Researcher: The target is a DUF4160 domain-containing protein from Longimicrobium sp., or possibly one domain of it: MPVVLRMDGFVFRVNTHDHPPPHVHVRVAGTWARIAVGPLRAEPYVMPGCTMRDKDVAGALEIARTCQAHLLSEWRNYHGGDH

The starting antibody Fv, with each chain numbered sequentially, is: VH: QVQLQESGPGLVKPSETLSLTCTVSGGSISSSDYYWTWIRQSPGKGLEWIGHIDYSGSAYYNPSLKSRLTISIDTSKTQFSLKLSSVTAADTAIYYCVRSDSYGTFEIWGQGTMVTVSS VL: DIQMTQSPSSLSASVGDRVTITCQASQDIYKGLNWYQQKPGKAPKLLIYDASKLQTGVPSRFSGSGSGTDFTFTISSLQPEDIATYFCQHLPVNGDAFGGGTKVEIK

This is the structural model for those sequences.
Amino acid sequence: MPVVLRMDGFVFRVNTHDHPPPHVHVRVAGTWARIAVGPLRAEPYVMPGCTMRDKDVAGALEIARTCQAHLLSEWRNYHGGDH
Amino acid sequence: QVQLQESGPGLVKPSETLSLTCTVSGGSISSSDYYWTWIRQSPGKGLEWIGHIDYSGSAYYNPSLKSRLTISIDTSKTQFSLKLSSVTAADTAIYYCVRSDSYGTFEIWGQGTMVTVSS
Amino acid sequence: DIQMTQSPSSLSASVGDRVTITCQASQDIYKGLNWYQQKPGKAPKLLIYDASKLQTGVPSRFSGSGSGTDFTFTISSLQPEDIATYFCQHLPVNGDAFGGGTKVEIK
Repeated sequence: MPVVLRMDGFVFRVNTHDHPPPHVHVRVAGTWARIAVGPLRAEPYVMPGCTMRDKDVAGALEIARTCQAHLLSEWRNYHGGDH
Repeated sequence: QVQLQESGPGLVKPSETLSLTCTVSGGSISSSDYYWTWIRQSPGKGLEWIGHIDYSGSAYYNPSLKSRLTISIDTSKTQFSLKLSSVTAADTAIYYCVRSDSYGTFEIWGQGTMVTVSS
Repeated sequence: DIQMTQSPSSLSASVGDRVTITCQASQDIYKGLNWYQQKPGKAPKLLIYDASKLQTGVPSRFSGSGSGTDFTFTISSLQPEDIATYFCQHLPVNGDAFGGGTKVEIK
């Protein structure tokens, strides 16, 4: 899974073979979450199966909100576009 | 070729409602791939994203305008619209309708329509 | 909310000159920045997206670079048809994040 963003100790990756909705795999301090990042202007949200503490979830979501356009562009790069 | 054209009154009195329609031709407005977007431009503030709506009617608004703003879509007429209530001189601008993709690219722009808020 | 600071506000250059415009974000937006060209009396046109990716049909003399908070737009060799206002744009989940624009003129 290529890294598409590193920020504040968080590592965001896009799986090259994955299913909609557009989402990223996020890791911090040995914990992980999947965050749905689209559509544009929609609030990102944590998908089921998160192992992060609530504080780290809030941090990851704030980064996803700020960098939403970039994360969606990287999803598009690996999944061919509009979904 | 998809084309967008704004229409509506060019002059609006203060405190009244600005109402614009964008007519989409040469393509469908029913695709889930696009956001139907309003952007305005004024000499003092430059370009400003107003909001957008998708084919299903889900709308997203600039927080600074949200309390006065409604964006609507009519897929049967291939149109989407803007209503901005309680206008002031600060709302004087060129208003563009724009097709944006789901990645935030503003791909296709209308010609723009000048709206002046004046007594 | 994110503010975009663009500089210079205007510039004059000769045909063939290298033109550089900068845009600074108030917080780290990584590569989530676009560049547009607006010719007088016309609607804006997308040139560059995701900081450095050239939109289809855009001449290769246009380029973008940067990440984080500091971004640069370059015209490698200014042409007469490049007289326009150029602006950067970041699209946050909410708010408005266009740069103030740079008017480019020919000497």

Every structure and outcome here is a computed prediction, with no laboratory measurement behind it.

What does light K31N do in the first round?

Modeller: It is expected to hurt badly. The CDR-L1 lysine rests against H70 on a target helix, and with asparagine the antibody has no reliable placement. A shorter, polar side chain may suit that spot poorly, but there are no new contacts to confirm it. The starting design remains the incumbent.

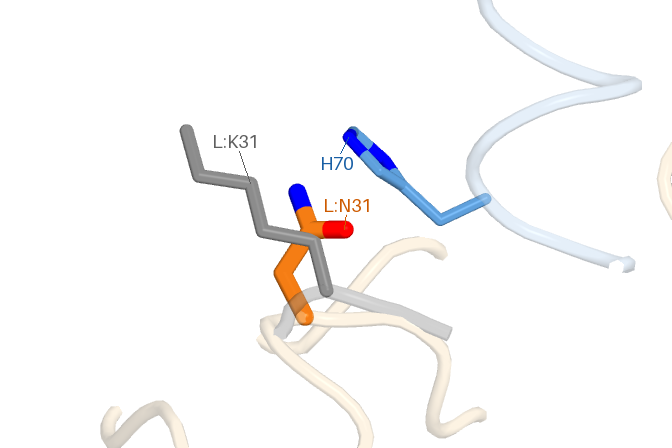
Light K31N beside target H70, with the old side chain gray, the new one orange and the target blue. The close-ups each come from a single predicted structure, whose polar contacts are dashed; the text follows the consensus of the predictions, so the two can differ.

Researcher: What about light L91F, in CDR-L3?

Modeller: The predicted effect is negative. Phenylalanine lies against target loop residues L40 and R41, as leucine does, but light K31 leaves target H70 and light K53 loses its hydrogen bond to target S73. The bulkier ring may nudge the light chain off the helix. Leucine stays.

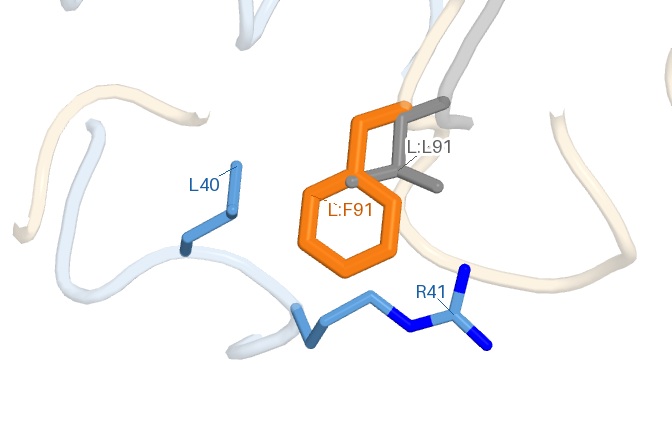
Light L91F with target L40 and R41.

Researcher: Next come heavy G104S and T105S together, both in CDR-H3.

Modeller: The pair is predicted to strengthen binding greatly, and becomes the incumbent. Locally, little changes: heavy 104 grazes target L40 either way, and heavy 105 gives up a faint touch on target R76. Elsewhere, heavy Y35 moves from target P39 to R41, which it packs against and hydrogen-bonds to. Heavy Y103 picks up P39, while heavy W49 and Y60 release R41. Serine is less flexible than glycine and unbranched, unlike threonine, so the loop may settle differently. Neither mutation can take the credit alone.

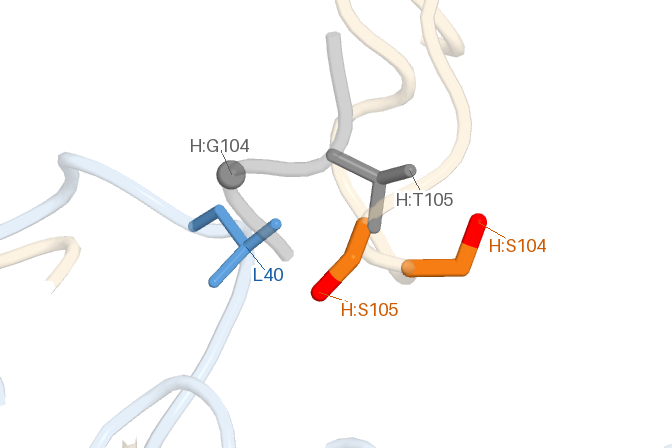
Heavy G104S and T105S near target L40, with the old binder laid onto the new pose.

Researcher: How do light L91Q and V93H fare on that background?

Modeller: They are computed to be strongly unfavorable, so both are dropped. In the incumbent, light L91 brushes target R41 and A69, and light V93 nestles against target R41 and R65. The variant finds no dependable pose. Both swaps make a hydrophobic side chain polar, perhaps a poor match for the arginines' hydrocarbon stems, but either could be responsible.

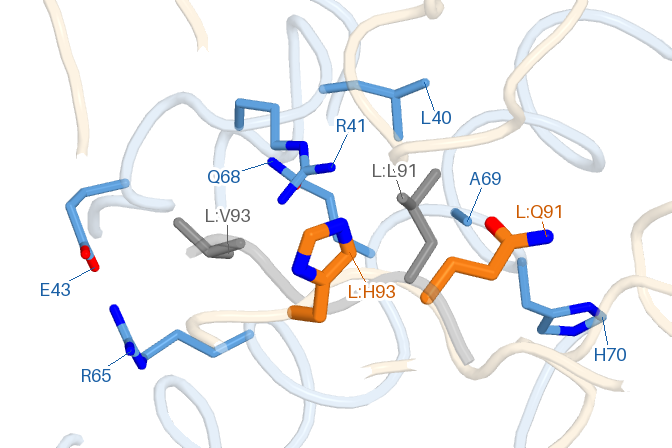
Light L91Q and V93H laid onto the earlier pose, near target R41, R65 and A69.

Researcher: And light Q27V with K31A?

Modeller: The predicted effect is neutral, and the incumbent stands. Valine skims target T66 as glutamine does, alanine keeps the contact with target H70, and heavy S104 gains one with target R76. Lysine's charge and length therefore seem dispensable here, at least in this pairing. The trouble with asparagine probably goes beyond simply losing lysine.

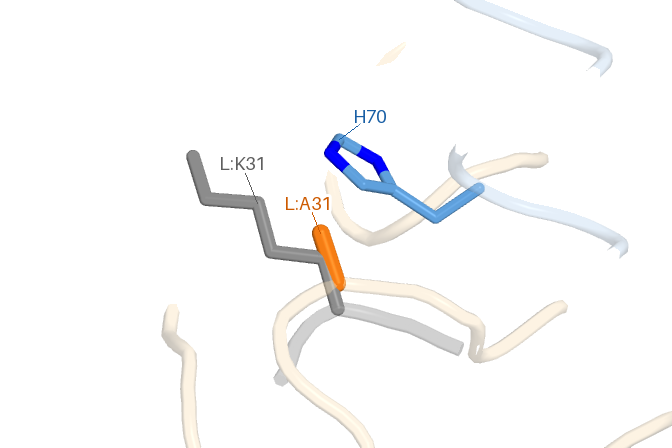
Light K31A next to target H70.

Researcher: What happens with heavy S102Y and light Y30F?

Modeller: They are expected to hurt a great deal, and neither is kept. The backbone of heavy S102 hydrogen-bonds to that of target L40, while light Y30 lies on target L5 and H70. The variant cannot be placed with confidence. A large ring may not fit where the backbones meet, or the hydroxyl of light Y30 may matter. This round cannot separate the two.

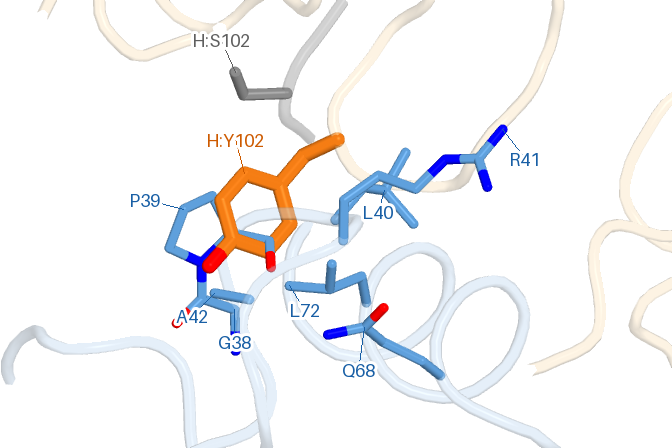
Heavy S102Y laid onto the earlier pose, near target P39, L40 and R41.

Researcher: Suppose heavy Y103W is combined with light L91Y.

Modeller: That is predicted to weaken binding sharply. Heavy Y103 spans target P22, P39, L72 and R76, while light L91 only grazes R41 and A69. Neither replacement holds a stable contact. The pose shifts, heavy Y35 lets go of target R41, and light K31 leaves target H70. Added bulk at either site could be the cause. The incumbent is unchanged.

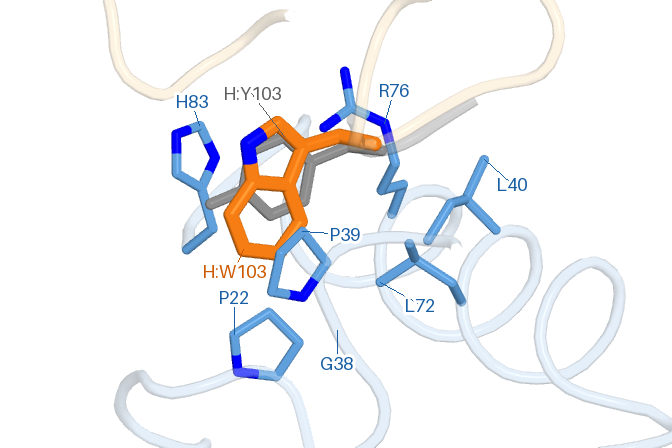
Heavy Y103W with target P22, P39, L72 and R76.

Researcher: What about heavy W36L, in CDR-H1?

Modeller: The predicted effect is strongly positive, making this the new incumbent. Neither tryptophan nor leucine has a lasting contact with the target. Yet neighboring heavy Y35 gains packing on target L40, heavy S102 settles against target P39, and heavy Y60 hydrogen-bonds to target E43. The effect looks indirect: a smaller hydrophobic side chain within the heavy domain may let its loops sit closer to the target's.

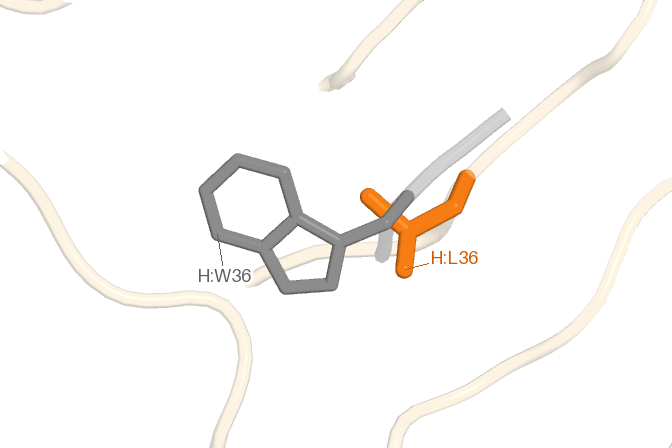
Heavy W36L, with no target residue close enough to be drawn.

Researcher: Does light H90Y change anything?

Modeller: It is expected to make little difference. Histidine leans on target T66, whereas tyrosine hydrogen-bonds to that residue's backbone. Meanwhile, the bond from heavy Y60 to target E43 disappears, as does the packing of heavy S102 on target P39 and light V93 on target P44. Gain and losses may cancel, and histidine is retained.

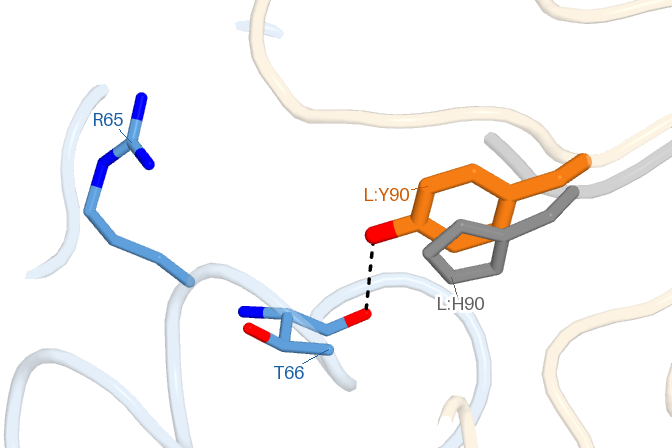
Light H90Y beside target R65 and T66.

Researcher: How does light L91Y do when paired with heavy S104T?

Modeller: The combination is computed to be unfavorable, and is discarded. Light 91 trades target R41 for A69. Heavy 104 goes from packing on target R76 to merely brushing it and L40. Threonine's extra methyl could disturb the loop, though the tyrosine also fits a pattern: every variant so far with a ring at light 91 is predicted to lose ground.

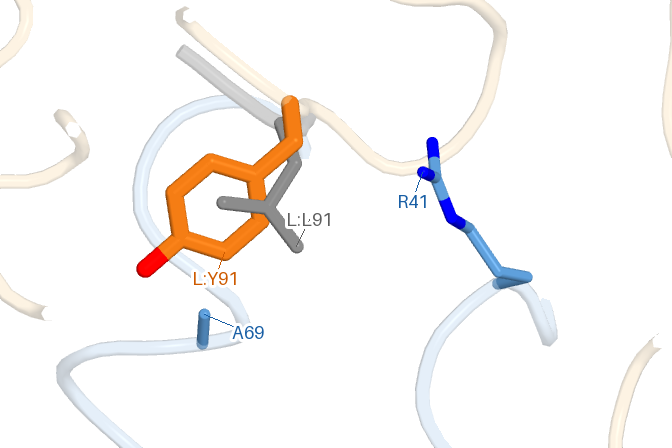
Light L91Y with target R41 and A69.

Researcher: And light Y30K by itself?

Modeller: It is predicted to weaken binding severely, so tyrosine stays. Lysine still reaches target L5 and H70. However, light D50 abandons H70 for a hydrogen bond to target S73, also moving away from the like charge of target E74, and heavy H52 gains a bond to target R41. Those changes do not obviously explain so large a drop. A flexible, charged chain may cover the leucine and histidine less well than tyrosine's flat ring.

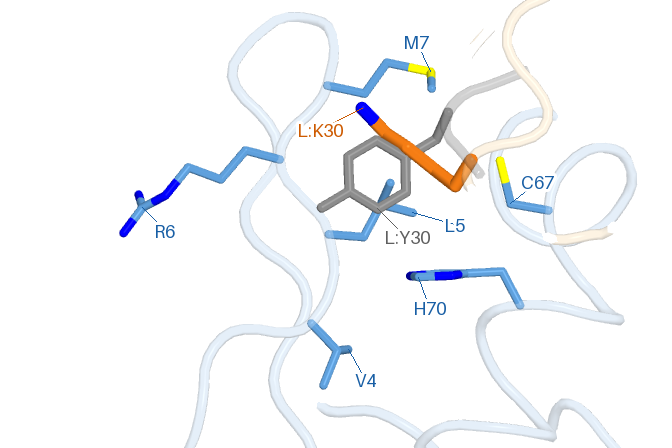
Light Y30K among target L5, M7, C67 and H70.

Researcher: What of light Y30Q together with heavy S32W?

Modeller: The predicted effect is strongly negative, and the incumbent holds. Tryptophan packs on target P39, which serine hardly reaches, and glutamine stays on target L5 and H70. New hydrogen bonds join light D50, K53 and H90 to target S73, N77 and the T66 backbone, respectively. But light D50 loses its bond to target H70, heavy Y60 loses target E43, and heavy S104 loses target R76. Losing the tyrosine is a plausible cause, though the tryptophan may contribute.

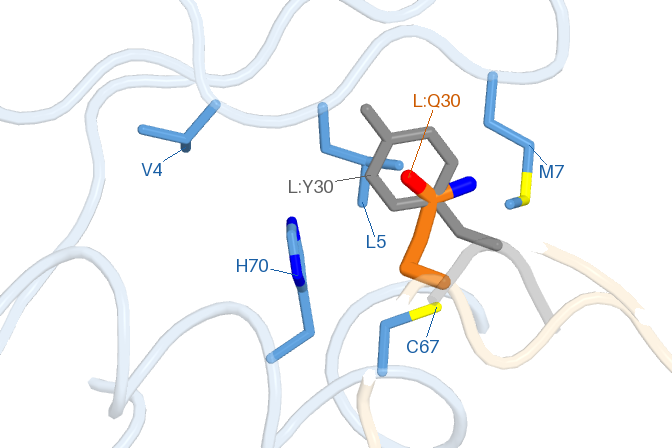
Light Y30Q near target L5, M7 and H70.

Researcher: What does heavy Y60L do in CDR-H2?

Modeller: It is computed to be roughly neutral and is not adopted. Leucine cannot make tyrosine's hydrogen bond to target E43 and only skims target R41, while light L91 gains packing on target A69. That bond appears expendable, so it probably does not explain the benefit predicted for heavy W36L.

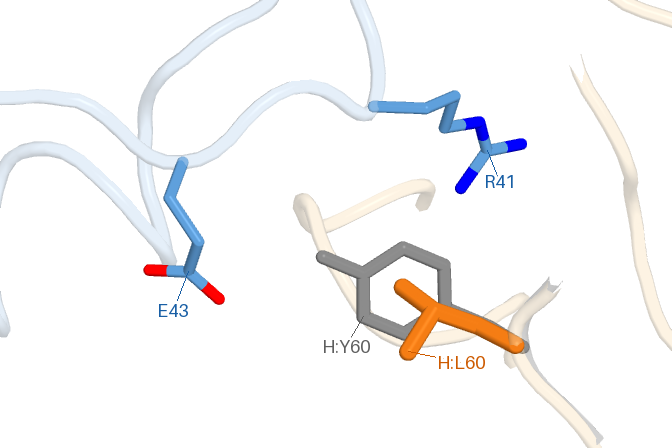
Heavy Y60L with target R41 and E43.

Researcher: How about light D28F and Y30I?

Modeller: They are expected to hurt considerably, and both are left behind. Phenylalanine keeps aspartate's contact with target M7 and adds C67. Isoleucine holds target H70 but swaps L5 for C67. The pose shifts: heavy E107 forms a salt bridge with target R41 and heavy Y103 reaches target R76, but heavy Y35 slides from target L40 to P39, heavy S102 loses P39, and heavy Y60 loses target E43. Extra hydrophobicity alone does not seem to satisfy this patch.

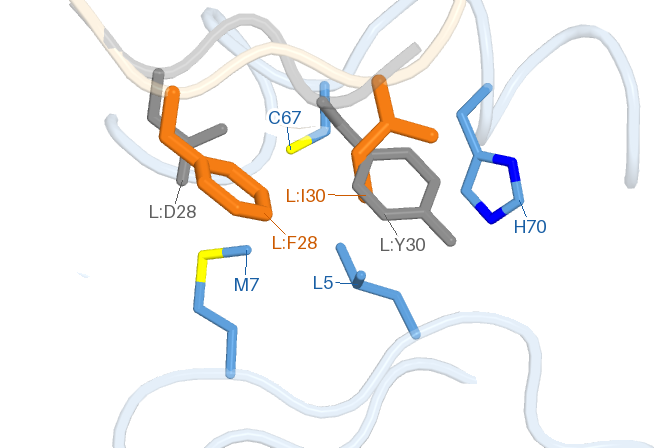
Light D28F and Y30I by target L5, M7, C67 and H70, with the old binder laid onto the new pose.

Researcher: And heavy Y103T?

Modeller: The predicted effect is negative, so it is not carried forward. Tyrosine covers target P22, G38, P39 and L72. Threonine retains only L72 and adds a hydrogen bond through its backbone to target R76, while heavy S104 loses its packing there. Aromatic rings sit well against prolines, and threonine is probably too small to span this surface.

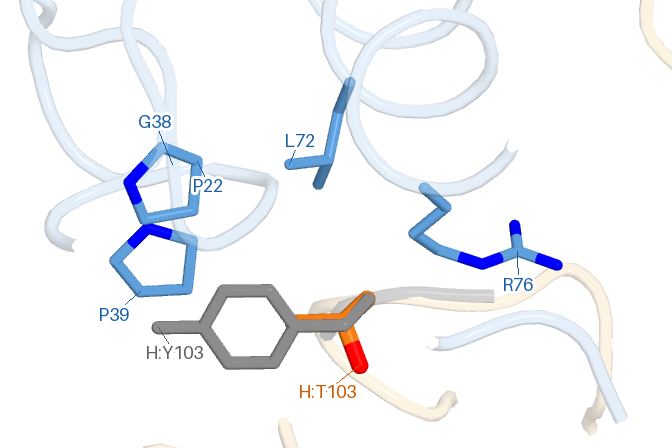
Heavy Y103T with target P22, G38, P39, L72 and R76.

Researcher: What about heavy Y103K with light D28A?

Modeller: Together they are computed to be highly unfavorable, and are rejected. The incumbent has heavy Y103 on that same proline and leucine surface and light D28 against target M7, but the variant yields no trustworthy pose. Lysine would bring positive charge to a nonpolar patch near target R76, although the alanine's share is unknown.

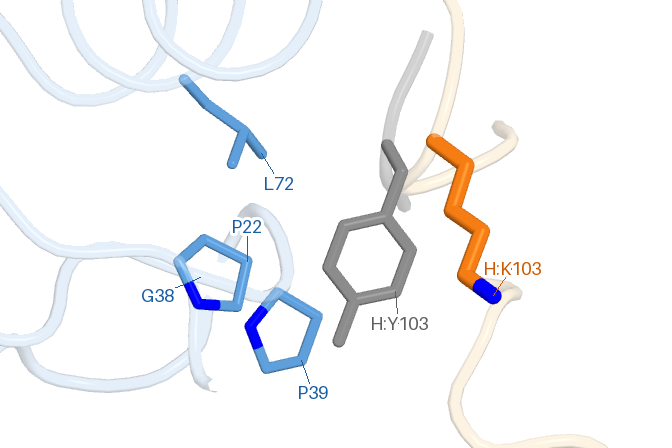
Heavy Y103K laid onto the earlier pose, by target P22, G38, P39 and L72.

Researcher: Which design comes out best overall?

Modeller: The one with heavy W36L, G104S and T105S and the original light chain. It is predicted to bind far better than the start, with a confidently modelled interface. Its sequence is: VH: QVQLQESGPGLVKPSETLSLTCTVSGGSISSSDYYLTWIRQSPGKGLEWIGHIDYSGSAYYNPSLKSRLTISIDTSKTQFSLKLSSVTAADTAIYYCVRSDSYSSFEIWGQGTMVTVSS VL: DIQMTQSPSSLSASVGDRVTITCQASQDIYKGLNWYQQKPGKAPKLLIYDASKLQTGVPSRFSGSGSGTDFTFTISSLQPEDIATYFCQHLPVNGDAFGGGTKVEIK

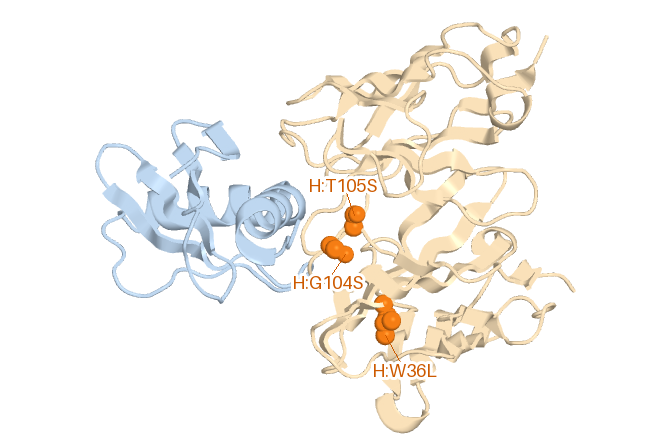
The final complex, with the target pale blue, the binder pale orange and the changed side chains as orange spheres.

Researcher: So what does this target want from a binder?

Modeller: The predictions favor a close grip on its loop from P39 to P44. Target R41 is central: heavy Y35 and H52 and light L91 and V93 pack on it, the backbones of light P92 and G95 hydrogen-bond to it, and light D96 supplies a salt bridge. Modest hydrophobic side chains look best at light 91 and 93, as does serine at heavy 102, where the backbone pairs with target L40.

They also favor tyrosine at heavy 103, over the target's prolines and L72, and at light 30, over target L5 and H70. Along the target helix, light D50 hydrogen-bonds to H70, and light K53 engages S73 and E74. Leucine at heavy 36 and the serine pair at heavy 104 and 105 appear to help by positioning the loops.

Heavy 60 and light 90 tolerate the swaps tried, as do light 27 and 31 with valine and alanine together. The predictions argue against asparagine at light 31, rings at light 91, and replacing tyrosine at light 30 or heavy 103, even when the variant offers new hydrogen bonds.